Designing a nanobody against an ArsR-type protein from Poribacteria

The target is an HTH arsR-type domain-containing protein from a Poribacteria bacterium, possibly a single domain of it: MVLFLILCREECCVCELEAITGWEQSRISHQLRLLRLSGLVESRREGKYVIYFVPERIKEDELFRAIYHRAELPSEIVDKIRFVKSLRMRESGETEASRGAMANG

The starting binder is this nanobody: QVQLQESGGGLVQAGGSLRLSCAGSGRSLSGYHMAWFRQAPGKEREFVSSIRSDDGGTVYRDSVKGRFTIARDNAANAVYLQMNSLKPEDTAVYYCAANNLATADFYWGQGTQVTVSS

Co-folded model of the target and the binder:
Amino acid sequence: MVLFLILCREECCVCELEAITGWEQSRISHQLRLLRLSGLVESRREGKYVIYFVPERIKEDELFRAIYHRAELPSEIVDKIRFVKSLRMRESGETEASRGAMANG
Amino acid sequence: QVQLQESGGGLVQAGGSLRLSCAGSGRSLSGYHMAWFRQAPGKEREFVSSIRSDDGGTVYRDSVKGRFTIARDNAANAVYLQMNSLKPEDTAVYYCAANNLATADFYWGQGTQVTVSS
Repeated sequence: MVLFLILCREECCVCELEAITGWEQSRISHQLRLLRLSGLVESRREGKYVIYFVPERIKEDELFRAIYHRAELPSEIVDKIRFVKSLRMRESGETEASRGAMANG
Repeated sequence: QVQLQESGGGLVQAGGSLRLSCAGSGRSLSGYHMAWFRQAPGKEREFVSSIRSDDGGTVYRDSVKGRFTIARDNAANAVYLQMNSLKPEDTAVYYCAANNLATADFYWGQGTQVTVSS
């Protein structure tokens, strides 16, 4: 649920999700795999990064919009998303210093 | 652990300037990405500006770009926000934040009030 809600707000690579959640890469990768198998999350390659996102067809589905609207992220997580995205990790190369989740694809 | 303390807030007339300071203690801020957020009464906290620890790269929200400048002073273990051409819309509590991407540590200050009167 948490990763799905984060990806509804911002598309992310694994390194960004690690920075936002503080979770280990293996936990994030496992949950992303489950979300992809269920069709809730998709991925694409951008250079050396795999970018995860919730497709617009899912965001526009009335059932999932009802779930998404009721399931709010804690304000602390929302602030962390904004801070982490402002750092433009995919442009800087610092992602090698954070948990080794550089090129997960 | 790092602790953050903001200062430099106050009451200022529109068009005026203030400089906010964020002092770090417990650890050096040199390894931390730093940001300023602000929150007006009844509104969500919003991102204002950030500065990277590695290359000093900065990002600003559009509404403050050209008016606000974030700066890091590692010798003073501090980060600053120079706020020029202040508008009543800038009235908020300003919070300093620190983030180490490698450890996912996040630290927040207690906030400092900025009030811009017309």

The site is mostly helical, taking in target residues from Cys15 to Ala19 and from Glu76 to Leu87, plus the loop residues Met89 and Glu91. The nanobody meets it with all three CDR loops and part of its framework, and is numbered sequentially rather than by an antibody scheme. Every structure and outcome here comes from a prediction model, not an experiment. Each design is compared with the baseline, the best design up to that point.

What happens with threonine in place of Asn99, a CDR3 residue resting against the target's Phe83? The substitution is predicted to be advantageous and enters the baseline. Thr99 keeps that contact while the pose shifts, bringing binder Val59 to target Met89 and binder Ala104 to target Glu18, although binder Leu101 leaves Met89. A compact, less polar side chain may sit more comfortably beside the aromatic ring.

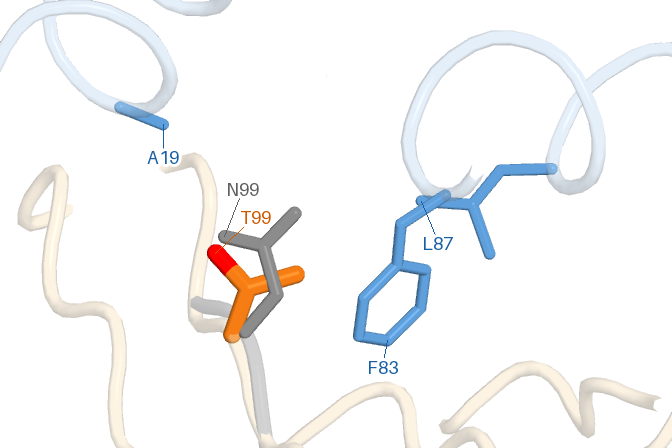
Threonine in place of Asn99 near target Ala19, Phe83 and Leu87, with the old side chain gray, the new one orange and target residues blue. The close-ups each come from a single predicted structure, whose polar contacts are dashed; the text counts only contacts that most of the models share.

Can histidine stand in place of Ala97, another CDR3 neighbor of target Phe83? This is predicted to be severely damaging, and the model finds no reliable way to dock the binder. A ring probably needs more room than the alanine's methyl group leaves.

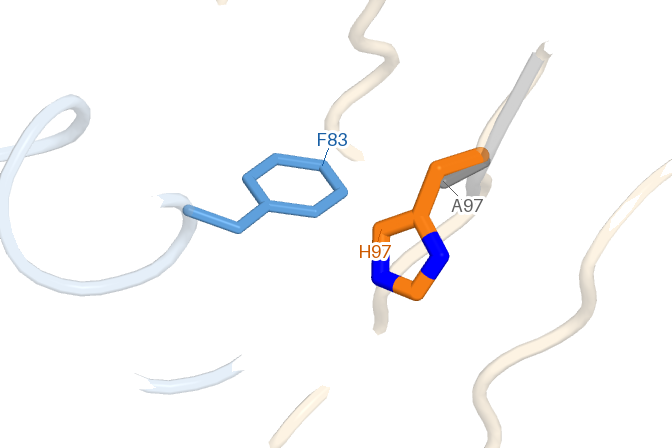
Histidine in place of Ala97, shown with target Phe83.

How about arginine in place of His33, which lies in CDR1 against target Phe83 and Leu87? The predicted damage is heavy, with no trustworthy complex. A long, charged side chain is likely a poor partner for these hydrophobic residues.

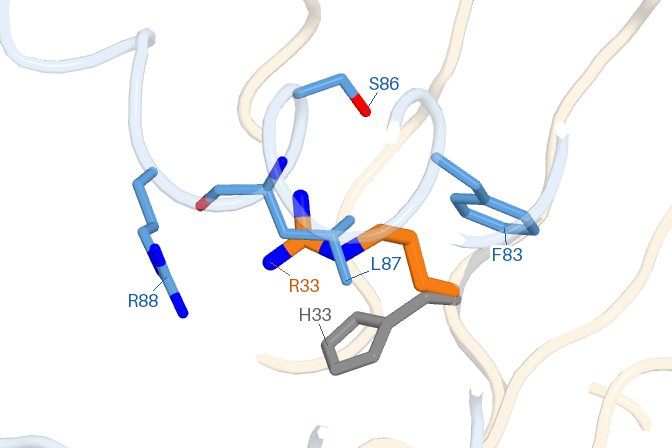
Arginine in place of His33, with target Phe83, Ser86, Leu87 and Arg88.

What does proline do in place of Ala35, a CDR1 residue that also touches target Phe83? It is predicted to be very damaging and leaves the binding mode uncertain. Proline lacks a backbone NH and may distort the strand supporting this surface.

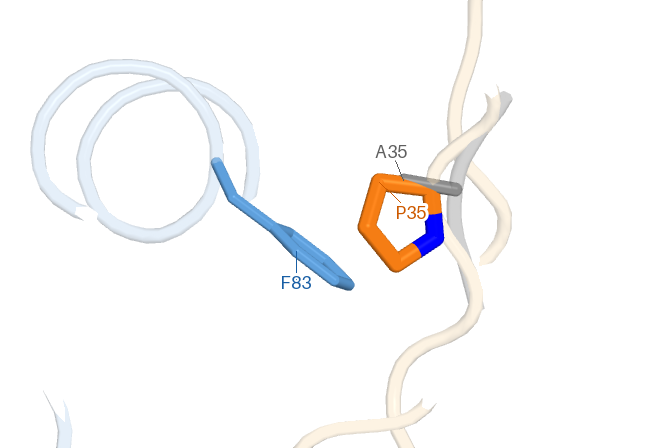
Proline in place of Ala35, beside target Phe83.

Ser50 in CDR2 hydrogen bonds to target Ser86, so what follows from leucine in place of it? The design is predicted to suffer badly, and no convincing pose emerges. Leucine cannot make that bond, and its bulk may crowd the target helix.

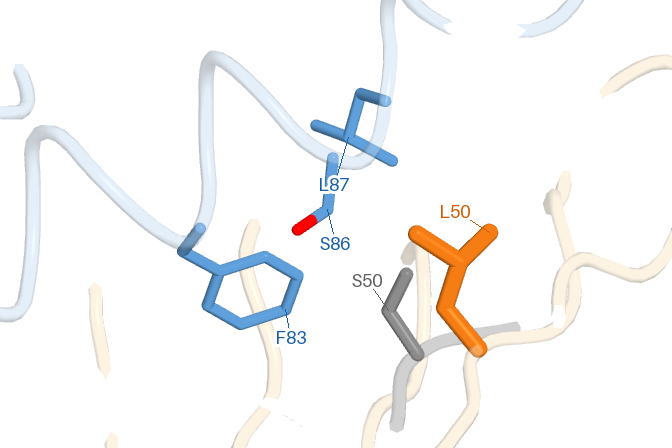
Leucine in place of Ser50, with target Phe83, Ser86 and Leu87.

What about glycine in place of Ala104, which leans from CDR3 onto target Glu18 and Ala19? This substitution is predicted to be advantageous and joins Thr99 in the baseline. Gly104 forms a backbone-to-backbone hydrogen bond with Ala19, although the bond from binder Arg45's backbone to target Arg82 drops out. Removing the methyl group probably lets the two main chains draw together.

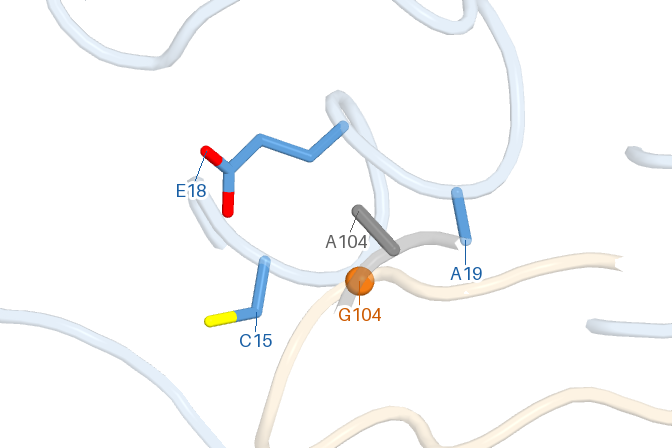
Glycine in place of Ala104, with target Cys15, Glu18 and Ala19.

Does anything change with valine in place of Thr58, a CDR2 residue that only grazes target Glu91? It is predicted to be tolerated, with no clear gain, so the baseline keeps threonine. Val58 makes a main-chain hydrogen bond with Glu91, but a bond at this exposed loop may be worth little.

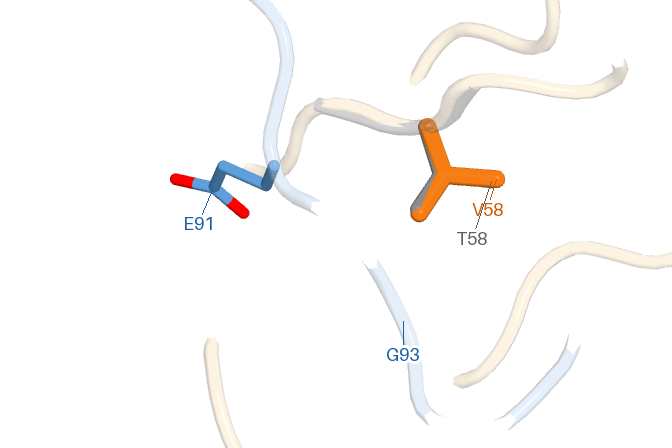
Valine in place of Thr58, near target Glu91 and Gly93.

How does the binder fare with valine in place of Phe106, whose ring in CDR3 meets target Ala19, Lys80 and Phe83? The result is predicted to be strongly damaging. Val106 still touches Lys80 and Phe83 but misses Ala19, and in the shifted pose binder Ser50 loses Phe83 and binder Leu101 loses target Glu16. Valine probably cannot fill the space the ring occupied.

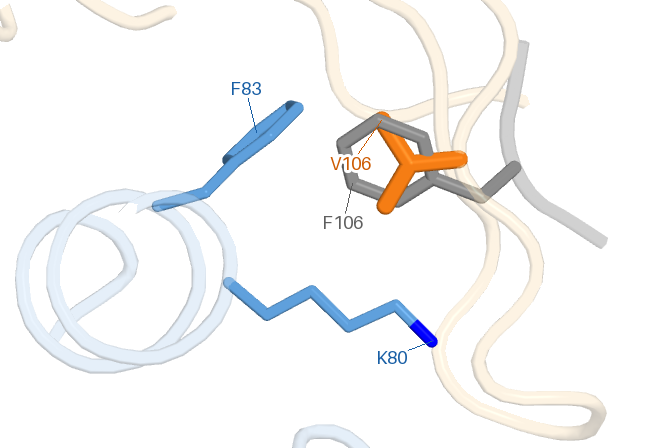
Valine in place of Phe106, with target Lys80 and Phe83.

What comes of combining tyrosine in place of Arg52, histidine in place of Gly57, lysine in place of Thr103 and arginine in place of Gly104? In the baseline, Arg52 and Gly104 hydrogen bond to the backbones of target Leu87 and Ala19 respectively, while Gly57 brushes target Glu94 and Thr103 brushes target Glu18. Together the substitutions are predicted to be highly damaging, with no dependable pose. Both bonds may be disrupted, but no single change can be blamed.

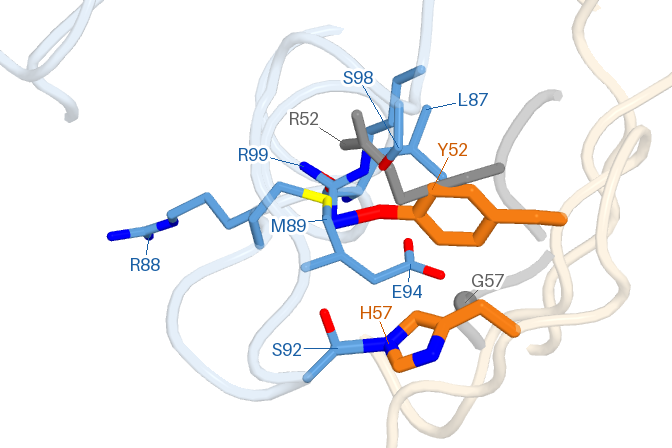
Tyrosine in place of Arg52 and histidine in place of Gly57, near target Leu87, Met89 and Glu94.

And tyrosine in place of Phe106, the ring against target Ala19, Lys80 and Phe83? This is predicted to be severely damaging. Tyr106 retains Lys80 and Phe83 and hydrogen bonds to Ala19's backbone, yet the pose moves, again separating binder Ser50 from Phe83 and binder Leu101 from target Glu16. With both a smaller and a larger residue faring poorly, the space seems closely matched to phenylalanine.

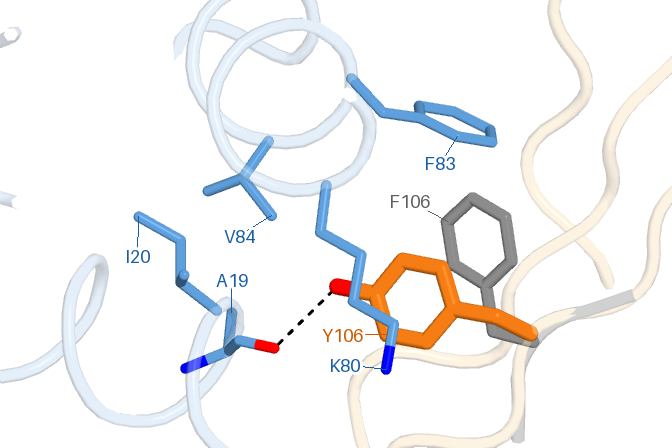
Tyrosine in place of Phe106, among target Ala19, Ile20, Lys80, Phe83 and Val84.

What if one design has proline in place of both Ser50 and Leu101, glutamate in place of Asp55 and alanine in place of Gly104? Ser50 touches target Phe83 and bonds to Ser86, Leu101 contacts target Glu16 and Leu87, Gly104 bonds to target Ala19, and Asp55 has no lasting partner. The set is predicted to do great damage, and the model cannot place the binder with confidence. The prolines could strain the backbone, though their share cannot be separated from the rest.

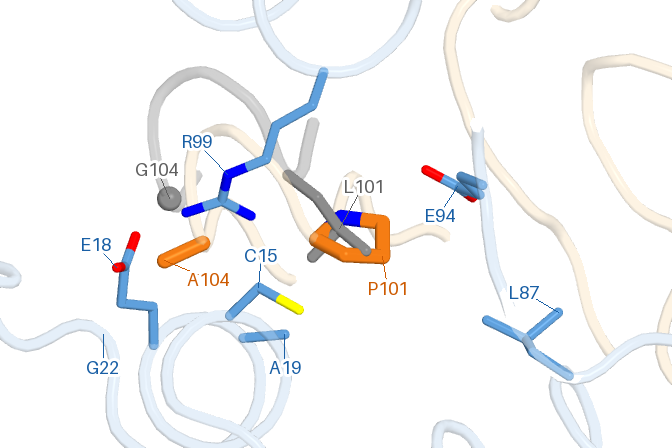
Proline in place of Leu101 and alanine in place of Gly104, near target Glu18, Ala19 and Leu87.

What is the effect of alanine in place of Ser30, isoleucine in place of Ala102, lysine in place of Thr103 and glutamate in place of Asp105? Ser30 in CDR1 has no regular contact, and the three CDR3 residues only skim target Cys15, Glu18 and Ala19, in that order. The combination is predicted to be advantageous, and all four substitutions enter the baseline. The new residues stay just as peripheral, while binder Leu101 trades target Leu87 for Val84 and binder Phe106 leaves Ala19. Lys103 might complement the acidic Glu18, but the contacts do not explain the gain or credit any one change.

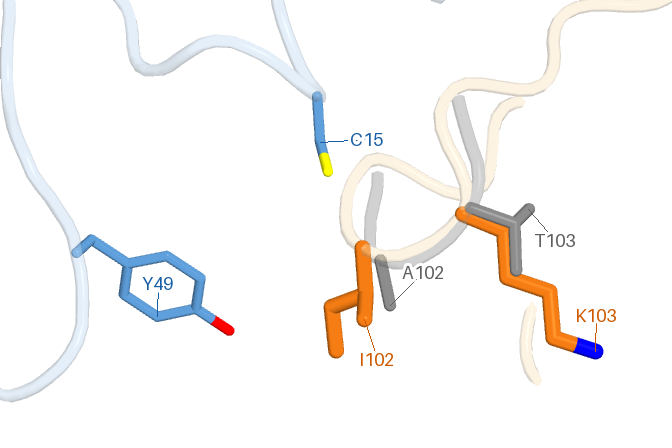
Isoleucine in place of Ala102 and lysine in place of Thr103, with target Cys15 and Tyr49.

How do glycine in place of Ala35, lysine in place of Thr58, serine in place of Thr99 and aspartate in place of Gly104 behave together? Ala35 and Thr99 border target Phe83, Thr58 lightly meets target Glu91, and Gly104 bonds to target Ala19. They are predicted to be very damaging, yielding no credible complex. Thinner packing around Phe83 and an acid near target Glu18 are both possible causes.

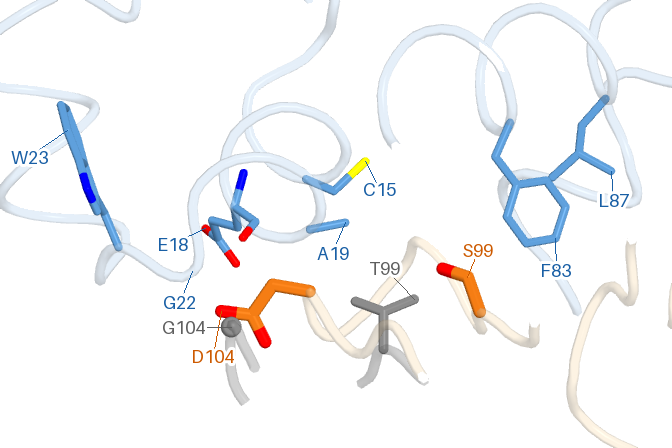
Aspartate in place of Gly104 and serine in place of Thr99, with target Glu18, Ala19, Phe83 and Leu87.

What about serine in place of Val59, isoleucine in place of Ala97, alanine in place of Thr99 and methionine in place of Gly104? Val59 in CDR2 lies against target Ser86 and Met89, Ala97 and Thr99 flank target Phe83, and Gly104 has its bond to target Ala19. The predicted damage is large. In an altered pose, Ile97 and Ala99 still touch Phe83, Ser59 bonds to target Arg88 and Ser86's backbone, and Met104 lies across target Glu18, Ala19 and Gly22 without the main-chain bond. The new contacts apparently cannot make up for the disturbed fit, whichever substitutions cause it.

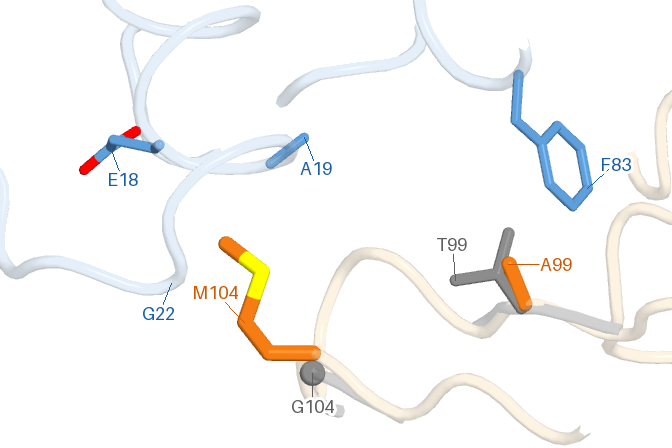
Methionine in place of Gly104 and alanine in place of Thr99, with target Glu18, Ala19, Gly22 and Phe83.

What happens with threonine in place of His33, glycine in place of Ser50, valine in place of Thr99 and methionine in place of Phe106? All four original residues touch target Phe83, with His33 also reaching Leu87, Ser50 bonding to Ser86 and Phe106 meeting Lys80. This design is predicted to be badly damaged, and its pose is unresolved. Rebuilding so much at once probably spoils the pocket around Phe83.

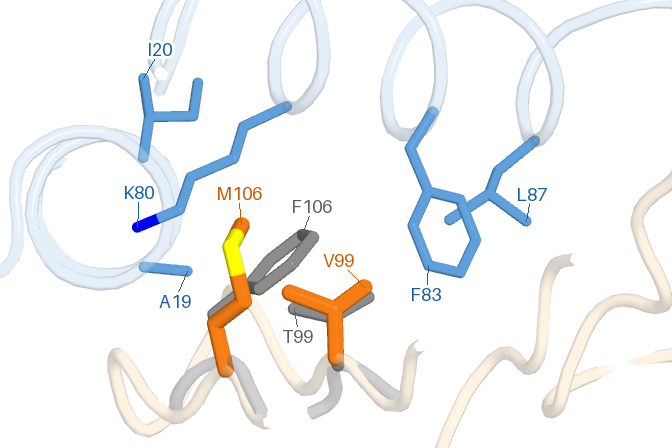
Methionine in place of Phe106 and valine in place of Thr99, with target Ala19, Lys80, Phe83 and Leu87.

How does tyrosine fit in place of Leu101, which now contacts target Glu16 and Val84? It is predicted to be damaging, though less drastically. Tyr101 reaches target Ala19, Leu87 and Met89 instead, and the binder shifts. Its Glu44 gains a salt bridge to target Arg82, but its Ser50 and Val59 come away from target Phe83 and Met89. The larger ring may be unable to use leucine's niche.

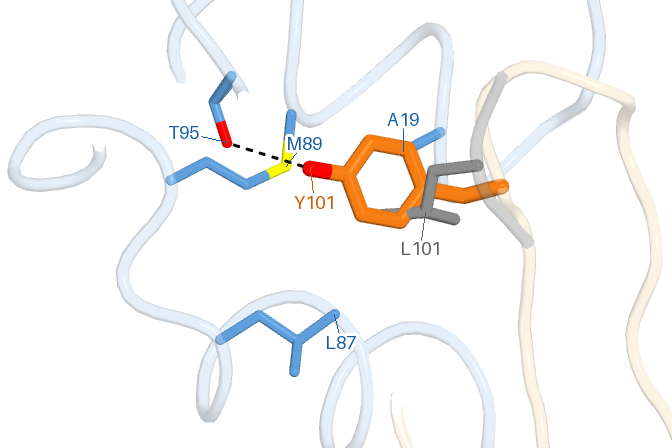
Tyrosine in place of Leu101, with target Ala19, Leu87, Met89 and Thr95.

What does alanine in place of Gly104 do by itself, where the baseline bonds to target Ala19's backbone? The reversion is predicted to be strongly damaging. Ala104 rests on target Glu18 and Ala19 without that bond, and binder Leu101 loses target Val84. This supports the idea that even a methyl group holds the main chains apart.

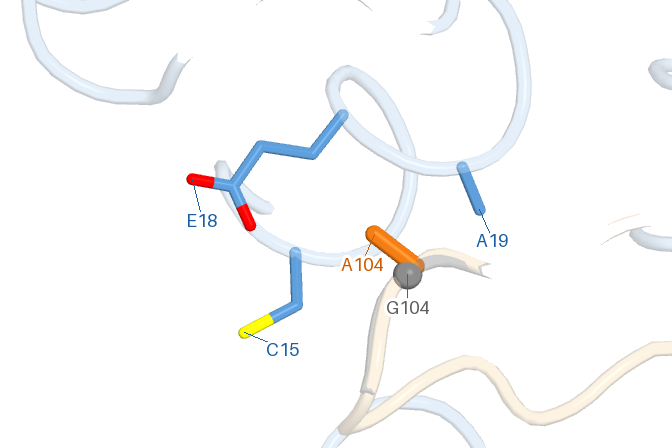
Alanine in place of Gly104, with target Cys15, Glu18 and Ala19.

The best design overall carries Ala30, Thr99, Ile102, Lys103, Gly104 and Glu105. It is predicted to be far better than the start, with a confidently modelled interface: QVQLQESGGGLVQAGGSLRLSCAGSGRSLAGYHMAWFRQAPGKEREFVSSIRSDDGGTVYRDSVKGRFTIARDNAANAVYLQMNSLKPEDTAVYYCAATNLIKGEFYWGQGTQVTVSS

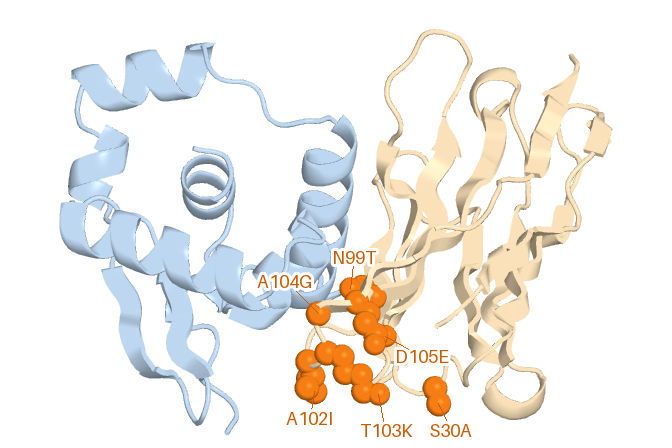
The final complex, with the target pale blue, the binder pale orange and side chains that differ from the start as orange spheres.

The predictions favor a snug pocket around target Phe83, lined by the binder's His33, Ala35, Phe37, Ser50, Ala97, Thr99 and Phe106. They prefer small residues at 35 and 97, threonine over asparagine at 99, and phenylalanine at 106. Beside the pocket, they favor glycine at 104 for its backbone bond to target Ala19, serine at 50 for its bond to target Ser86, and leucine over tyrosine at 101. Binder Arg45 pairs with target Asp79 and binder Arg52 bonds to target Leu87's backbone, though neither is tested alone. Peripheral positions such as 58, 102, 103 and 105 leave more freedom. What the predictions discourage is added bulk, charge or proline in the pocket, any of the tested side chains at 104, and new hydrogen bonds won at the expense of the central fit.